# Side-chain substitutions in a nanobody against chorismate mutase

The target is chorismate mutase from Streptomyces: MSPAPGPAAVRAVRGGITVAEDSPRQIADATRTLVGELLVRNGLERDAVISLIFTCSPDLTSDTPALALREDGWEVPALCAADTAWSGAPARTVRVLAHVTSCGPLAPVYLGDCAPTRPVQSPA

The starting nanobody, numbered sequentially rather than by an antibody scheme: EVQLVESGGGLVQPGRSLTLSCAASGFLDDGYIPGWYRQAPGKQRELVAAILTLEIYYADSVKGRFTISRDNAKNSIYLQMNSLRPEDTALYYCAANRLYSLEFYWGQGTQVTVSS

Computed backbone of the complex, before any changes:
């Protein structure tokens, strides 16, 4: 028996995407792809999104993910931070934590070689 | 603005096939993520299949049975549904998410009913 969906509530969902190279265009395109697939896979409209927190791995220095969405005309609260540099961290990675209104459940989205793997130090 | 109109739904027996079609009234290029969603009574709408930027996605419950495709010349999206089961009964929606605006455009839905 499948559980019924829960009531609408503030929920969080994570994702990540590997960026082909450290360039403003590649970072912006990867960000749009990541957020779009996060919305599509979870059936979320834009106005269900409360906030977006991005992180960039240290090798991505040429631009910020949040700016691309603002330039496309979506006024969502967003911020970008640097990821922790450690030896197991995936290279050229943009990650996102989205806070949304949803009845759940939500599935994370990882595109490219950025999904958490062994050793799993923490979920990304 | 893109408008989407679904067709091809109906009543079918278990094990049979249906093809759903979605005609778009605007140009659907690779700046959109097209998909099929379904909603059974009393359940939330779920993604069935989507032509994502990097891959084609299928829900686990339909993998191997359903195939999504697009025909750019006809500006149309299709869902081939084989080996239909009663649990596939739902209102099926065509949708497209515009990548740069991240807005969804939805069709009106077409009913698929699978019963003996």
């Amino acid at each position: 028996m499948s559980p019924a969906p829960g009531p609408a509530a503030v929920r969080a969902v994570r994702g990540g995407i590997t960026v082909a190279e450290d360039s403003p265009r590649q970072i912006a395109d990867a960000t749009r792809t990541l957020v779009g697939e996060l919305l599509v896979r979870n059936g979320l409209e834009r106005d269900a999104v409360i906030s977006l927190i991005f992180t960039c791995s240290p090798d991505l220095t040429s631009d910020t993910p949040a700016l691309a969405l603002r330039e496309d005309g979506w006024e969502v609260p967003a911020l970008c931070a640097a990821d922790t540099a450690w030896s197991g961290a995936p290279a050229r990675t943009v990650r996102v934590l989205a806070h949304v209104t949803s009845c759940g459940p939500l599935a994370p989205v990882y595109l490219g070689d950025c999904a958490p793997t062994r050793p799993v130090q923490s979920p990304a | 603005e893109v408008q989407l109109v679904e067709s091809g739904g109906g009543l079918v027996q278990p094990g049979r096939s249906l093809t759903l079609s979605c005609a778009a009234s605007g140009f659907l290029d690779d700046g959109y993520i097209p998909g099929w969603y379904r909603q059974a009574p009393g359940k939330q709408r779920e993604l069935v299949a989507a032509i994502l930027t990097l891959e084609i996605y299928y829900a686990d419950s339909v993998k191997g049975r359903f195939t999504i495709s697009r025909d750019n010349a006809k500006n149309s999206i299709y869902l081939q549904m084989n080996s239909l089961r009663p649990e596939d009964t739902a209102l099926y929606y065509c949708a497209a998410n515009r990548l740069y605006s991240l807005e969804f455009y939805w069709g009106q839905g077409t009913q698929v009913t699978v019963s003996s």

All structures and binding outcomes here are computed predictions, not laboratory measurements.

## Leucine 99 to phenylalanine, phenylalanine 104 to tyrosine

In the nanobody's CDR3, Leu99 grazes target Arg32 and Thr33, while Phe104 rests against target Leu39, Val40, Leu44 and Glu45. In the predictions, substituting both appears to compromise binding severely.

No reliable complex emerges. The added hydroxyl may suit the largely nonpolar patch poorly, but either substitution could be responsible. The starting sequence remains the working design.

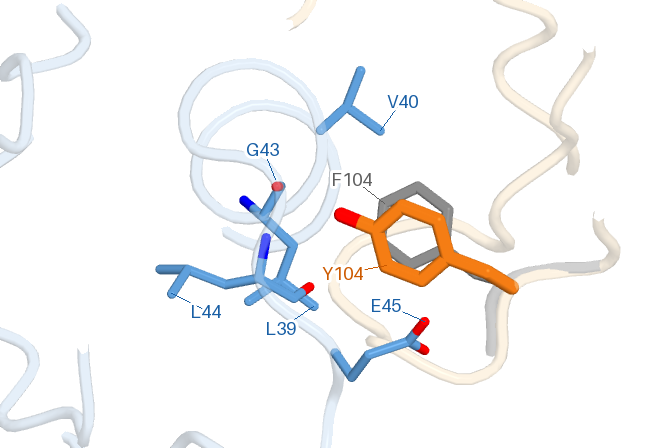
Phenylalanine 104 to tyrosine, overlaid on the earlier pose, with the old side chain gray, the new one orange, and target Leu39, Val40, Leu44 and Glu45 blue. Here and below, any dashes link polar atoms that lie close in one sampled model; only those that persist from model to model count as bonds in the text.

## Threonine 53 to proline

Thr53 in CDR2 touches target Thr33, and its backbone hydrogen-bonds to target Glu37. The predicted consequence of proline here is a gain in binding.

Pro53 gives up the hydrogen bond but lies against both residues, and neighboring Leu54 reaches target Leu111. Proline restricts the backbone and may hold the loop in a fitting shape. It joins the working design.

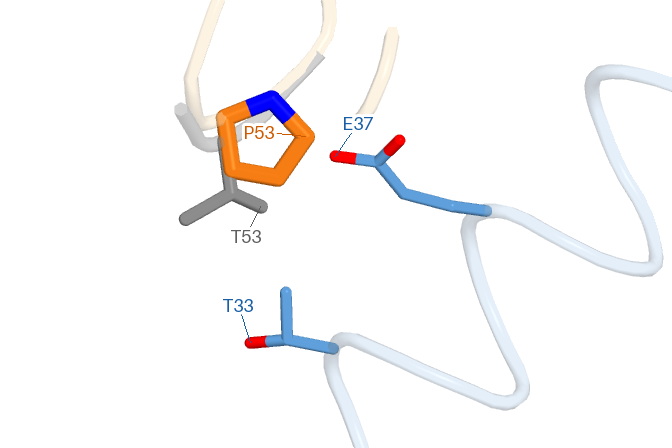
Threonine 53 to proline, beside target Thr33 and Glu37.

## Tyrosine 100 to arginine, glutamate 103 to arginine

In CDR3, Tyr100 leans on target Arg32, and Glu103 forms a salt bridge with target Arg46. As modelled, the double-arginine variant may well bind far more tightly than the working design.

Arg100 pairs with target Glu71, while Arg103 stays against target Arg46 despite their like charges. In the framework, Gln44 gains hydrogen bonds to target Ser2 and Pro3, and Glu46 meets that serine. The new salt bridge plausibly helps, but neither substitution is tested alone. Both are carried forward.

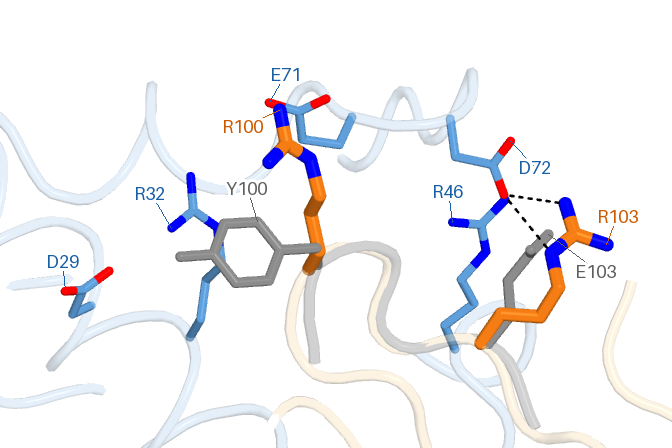
Tyrosine 100 and glutamate 103 to arginine, with target Arg32, Arg46, Glu71 and Asp72.

## Leucine 52 to tyrosine, phenylalanine 104 to arginine

Leu52 in CDR2 contacts target Glu37 and Arg41, and Phe104 covers the patch around target Val40. Predicted affinity for this variant shows a steep decline from the working design.

The nanobody cannot be placed with confidence. Tyrosine may crowd the target helix, or arginine may bring charge onto a greasy surface. Neither is kept.

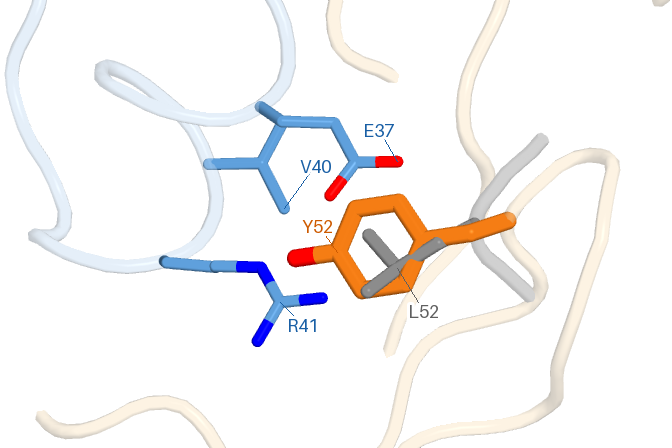
Leucine 52 to tyrosine, overlaid on the earlier pose near target Glu37, Val40 and Arg41.

## Phenylalanine 104 to isoleucine

This variant changes only Phe104, the CDR3 partner of target Leu39, Val40, Leu44 and Glu45. Introducing isoleucine is expected to lower binding sharply.

There is no dependable bound structure to inspect. Since isoleucine is also nonpolar, hydrophobicity alone seems insufficient, and the patch probably needs the reach and flat face of the ring. Phe104 stays.

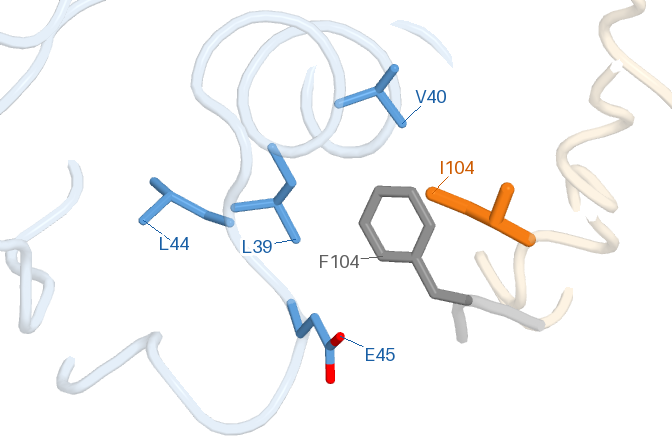
Phenylalanine 104 to isoleucine, with target Leu39, Val40, Leu44 and Glu45.

## Serine 101 to tyrosine, phenylalanine 104 to leucine

Ser101 in CDR3 hydrogen-bonds through its backbone to target Arg46, beside the patch that the nanobody's Phe104 covers. By computation, the paired substitutions appear to weaken binding greatly.

The binding geometry is left uncertain. Leucine may be another inadequate stand-in for the ring, although the bulky tyrosine could also interfere. Both are dropped.

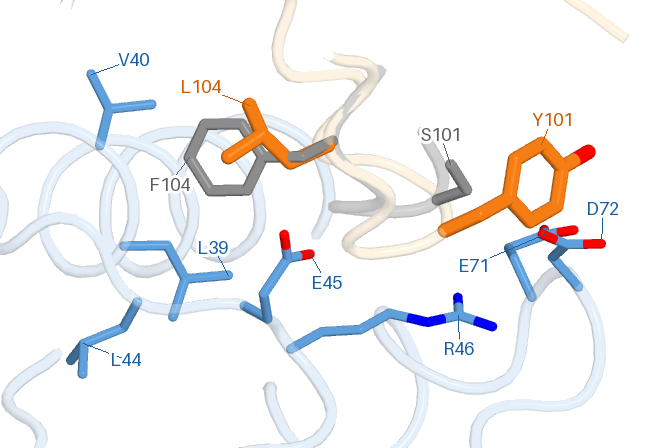
Serine 101 to tyrosine and phenylalanine 104 to leucine, overlaid on the earlier pose near target Leu39, Val40, Arg46 and Glu71.

## Isoleucine 33 to tyrosine

Ile33 in CDR1 sits against Gly36 and Val40 on the target helix. With tyrosine, the modelled effect on complex formation is a large loss.

Tyr33 touches the same residues, so its own contacts do not explain the result. The nanobody's Glu55 now lies near the like-charged target Glu37, hinting that the larger ring shifts the fit. Ile33 is retained.

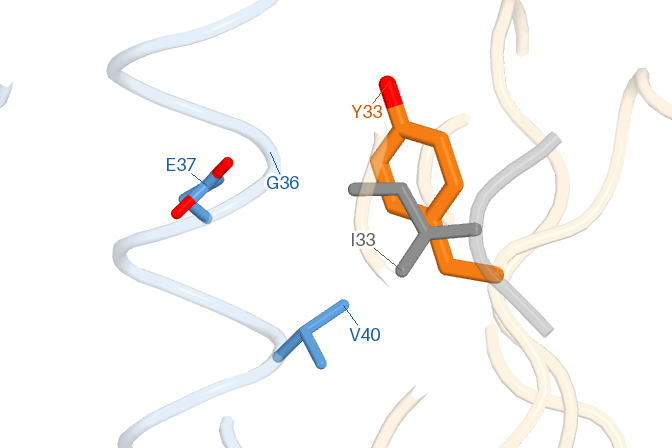
Isoleucine 33 to tyrosine, with target Gly36, Glu37 and Val40.

## Arginine 100 to glutamine, phenylalanine 104 to lysine

In CDR3, Arg100 pairs with target Glu71, and Phe104 lies on the nonpolar patch. The prediction is that this variant may well bind far less tightly than the working design.

Gln100 only brushes target Arg32 and Asp72, and Lys104 keeps just target Glu45. Framework Tyr37 and Gln44 also lose hydrogen bonds. Giving up both a salt bridge and nonpolar packing probably accounts for the drop, in unknown shares. The variant is set aside.

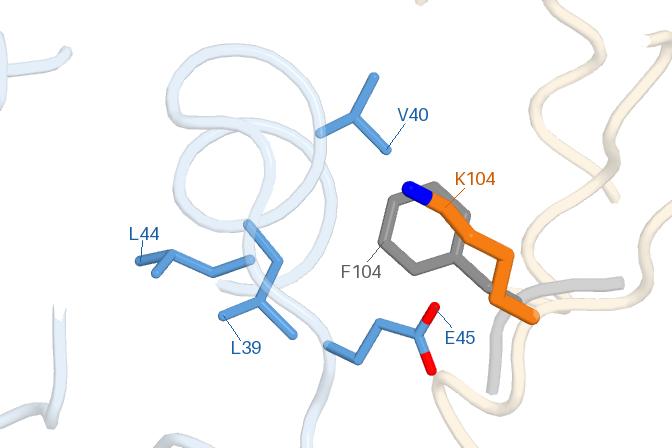
Phenylalanine 104 to lysine, with target Leu39, Val40, Leu44 and Glu45.

## Isoleucine 33 to histidine, serine 101 to threonine

The nanobody's Ile33 covers target Gly36 and Val40, while its Ser101 backbone bonds to target Arg46. Computed affinity with both substitutions falls far below that of the working design.

Thr101 preserves the backbone bond, but His33 finds no lasting contact, and the framework lets go of target Ser2 and Pro3. Lost packing at position 33 is the likelier cause, though it is not isolated. Neither substitution is adopted.

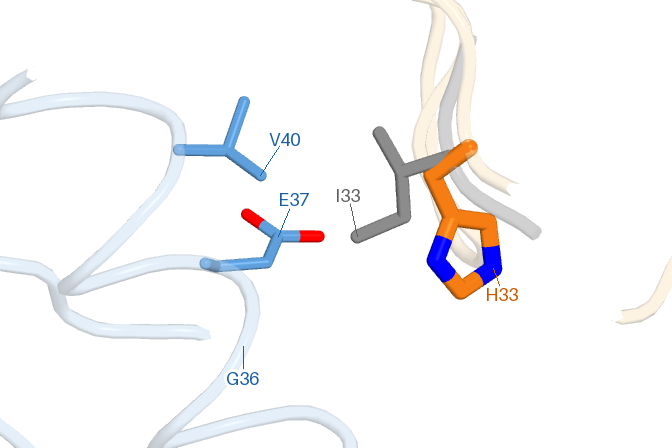
Isoleucine 33 to histidine, with target Gly36, Glu37 and Val40.

## Leucine 52 to aspartate

Leu52 in CDR2 touches the oppositely charged target residues Glu37 and Arg41. Introducing aspartate is predicted to reduce binding drastically.

Asp52 forms a salt bridge with target Arg41 but also presses against target Glu37, and framework Tyr37 and Gln44 lose hydrogen bonds. Repulsion and the cost of stripping water from a carboxylate may outweigh the new pairing. The working design is unchanged.

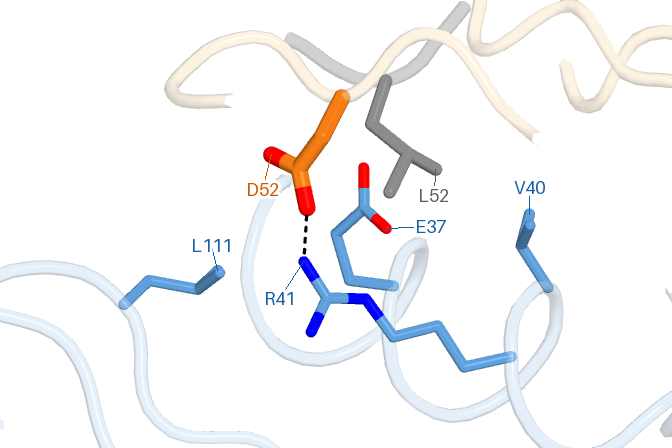
Leucine 52 to aspartate, with target Glu37, Val40, Arg41 and Leu111.

## Leucine 99 to asparagine, arginine 100 to histidine

In CDR3, Leu99 skims target Arg32, Thr33 and Gly36, and Arg100 bridges to target Glu71. In the modelling, replacing both appears to impair binding severely.

No trustworthy arrangement results. Histidine, shorter and mostly uncharged, is unlikely to sustain the salt bridge, but the polar asparagine may contribute too. Both are discarded.

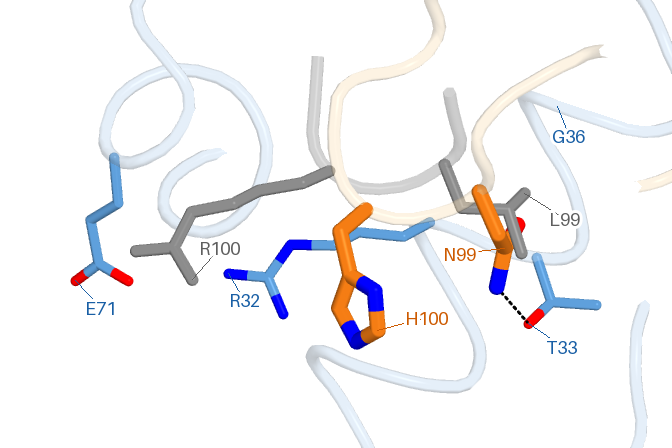
Leucine 99 to asparagine and arginine 100 to histidine, with target Arg32, Thr33, Gly36 and Glu71.

## Asparagine 97 to isoleucine

Asn97 in CDR3 rests on target Val40. For predicted complex formation, isoleucine makes essentially no difference.

Ile97 touches target Leu39 as well, and the framework gains some packing, but its Tyr37 and Gln44 lose hydrogen bonds. These changes may roughly cancel. The working design keeps Asn97.

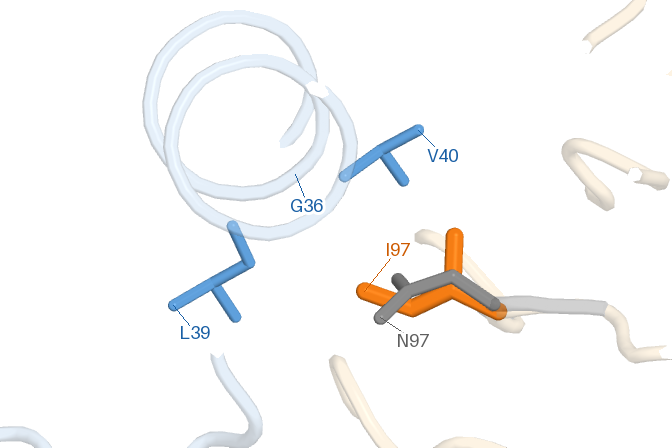
Asparagine 97 to isoleucine, with target Gly36, Leu39 and Val40.

## Leucine 52 to glycine

This substitution removes the CDR2 side chain lying against target Glu37 and Arg41. Taken alone, it may well give tighter predicted binding than the working design.

Gly52 hardly meets the target, but other contacts form: nanobody Ile33 with target Glu37, Tyr57 with target Arg41, and Leu99 with target Arg32. The nanobody's Pro53 leaves target Glu37, and its Gln44 loses the bonds to target Ser2 and Pro3. Removing bulk may let the surrounding residues settle onto the helix. Gly52 is carried forward.

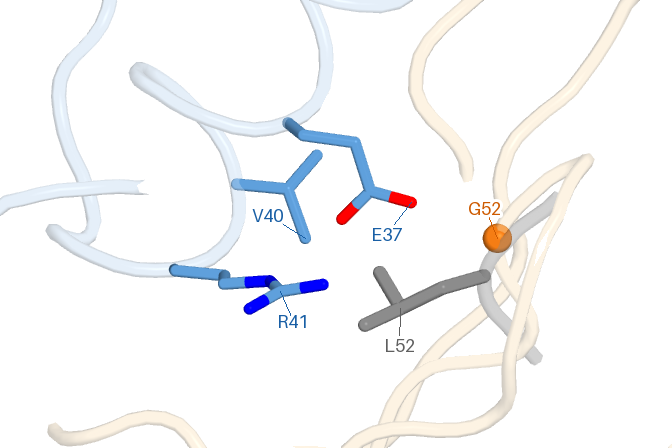
Leucine 52 to glycine, with target Glu37, Val40 and Arg41.

## Glutamate 55 to proline

Glu55 in CDR2 makes a salt bridge with target Arg41. With proline, computed affinity drops steeply from that of the working design.

Pro55 scarcely reaches that arginine, and framework Tyr37 loses its hydrogen bond to the backbone of target Val40. The missing charge pair is a likely cause, and proline may also distort the loop. Glu55 stays.

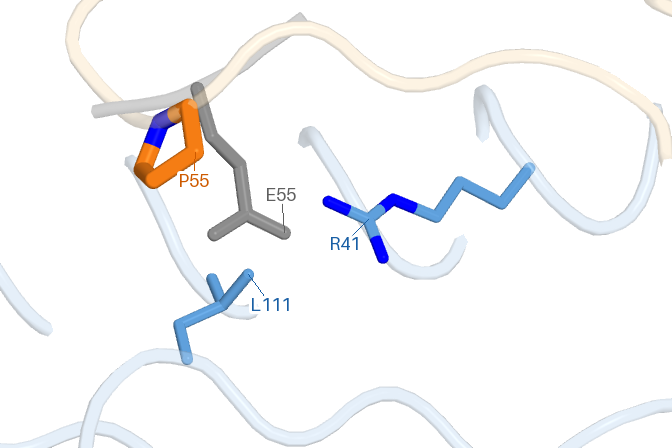
Glutamate 55 to proline, with target Arg41 and Leu111.

## Leucine 99 to arginine, arginine 100 to tyrosine

Both CDR3 residues now touch target Arg32, and Arg100 has its salt bridge with target Asp72. Introducing the two substitutions is expected to lower binding.

Arg99 pairs with target Asp29 and hydrogen-bonds to target Thr33, while Tyr100 retains only target Arg32. The nanobody's Ile33 slips off target Gly36 and Glu37. The new polar contacts apparently fail to repay those losses, and the variant is not kept.

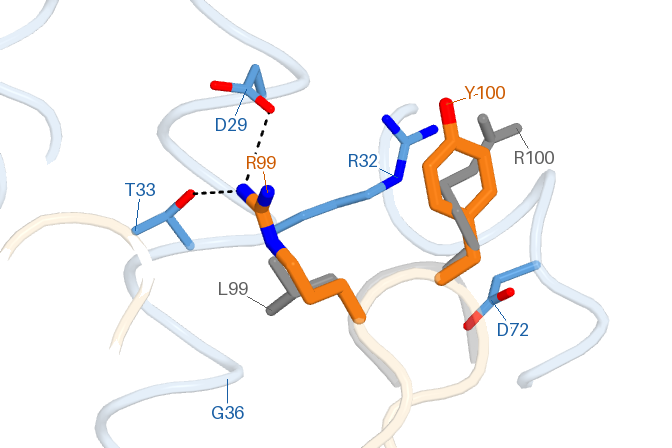
Leucine 99 to arginine and arginine 100 to tyrosine, with target Asp29, Arg32, Thr33 and Asp72.

## Leucine 102 to lysine

Leu102 in CDR3 nestles against target Val35 and Trp74. In the predictions, lysine appears to compromise binding heavily.

No credible complex is obtained. A charged amine is probably costly in this hydrophobic site, especially with target Arg46 nearby. Leu102 is retained.

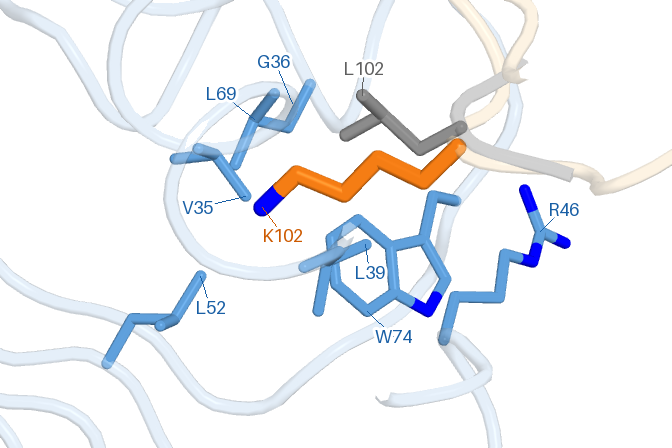
Leucine 102 to lysine, overlaid on the earlier pose among target Val35, Leu39, Arg46 and Trp74.

## What the target wants from a binder

The best design carries threonine 53 to proline, tyrosine 100 to arginine, glutamate 103 to arginine and leucine 52 to glycine. Its complex is confidently modelled, and its predicted binding is far better than that of the starting nanobody.

Its sequence: EVQLVESGGGLVQPGRSLTLSCAASGFLDDGYIPGWYRQAPGKQRELVAAIGPLEIYYADSVKGRFTISRDNAKNSIYLQMNSLRPEDTALYYCAANRLRSLRFYWGQGTQVTVSS

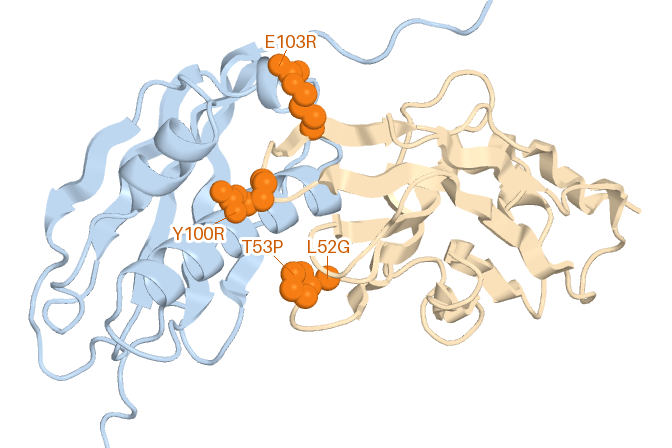
The whole final complex, with the target pale blue, the nanobody pale orange, and side chains that differ from the start as orange spheres.

The predictions favor well-fitted nonpolar side chains along the target helix around Val40. On the nanobody, that means Phe104 against target Val40 and Glu45, Leu102 against target Val35 and Trp74, and Ile33 over target Gly36. Framework Tyr37, Leu47 and Trp106 support this surface, though they are never varied.

In CDR2, the predictions favor glycine at 52, proline at 53 and an acidic residue at 55 facing target Arg41. In CDR3, they favor arginines at 100 and 103 as a pair, the first within reach of target Glu71 or Asp72. Position 97 accepts either asparagine or isoleucine.

They disfavor tyrosine at 33, aspartate at 52, proline at 55 and lysine at 102, and every variant lacking Phe104 fares much worse. A new salt bridge is not enough to improve predicted binding when it comes with a like-charged neighbor or at the expense of existing contacts.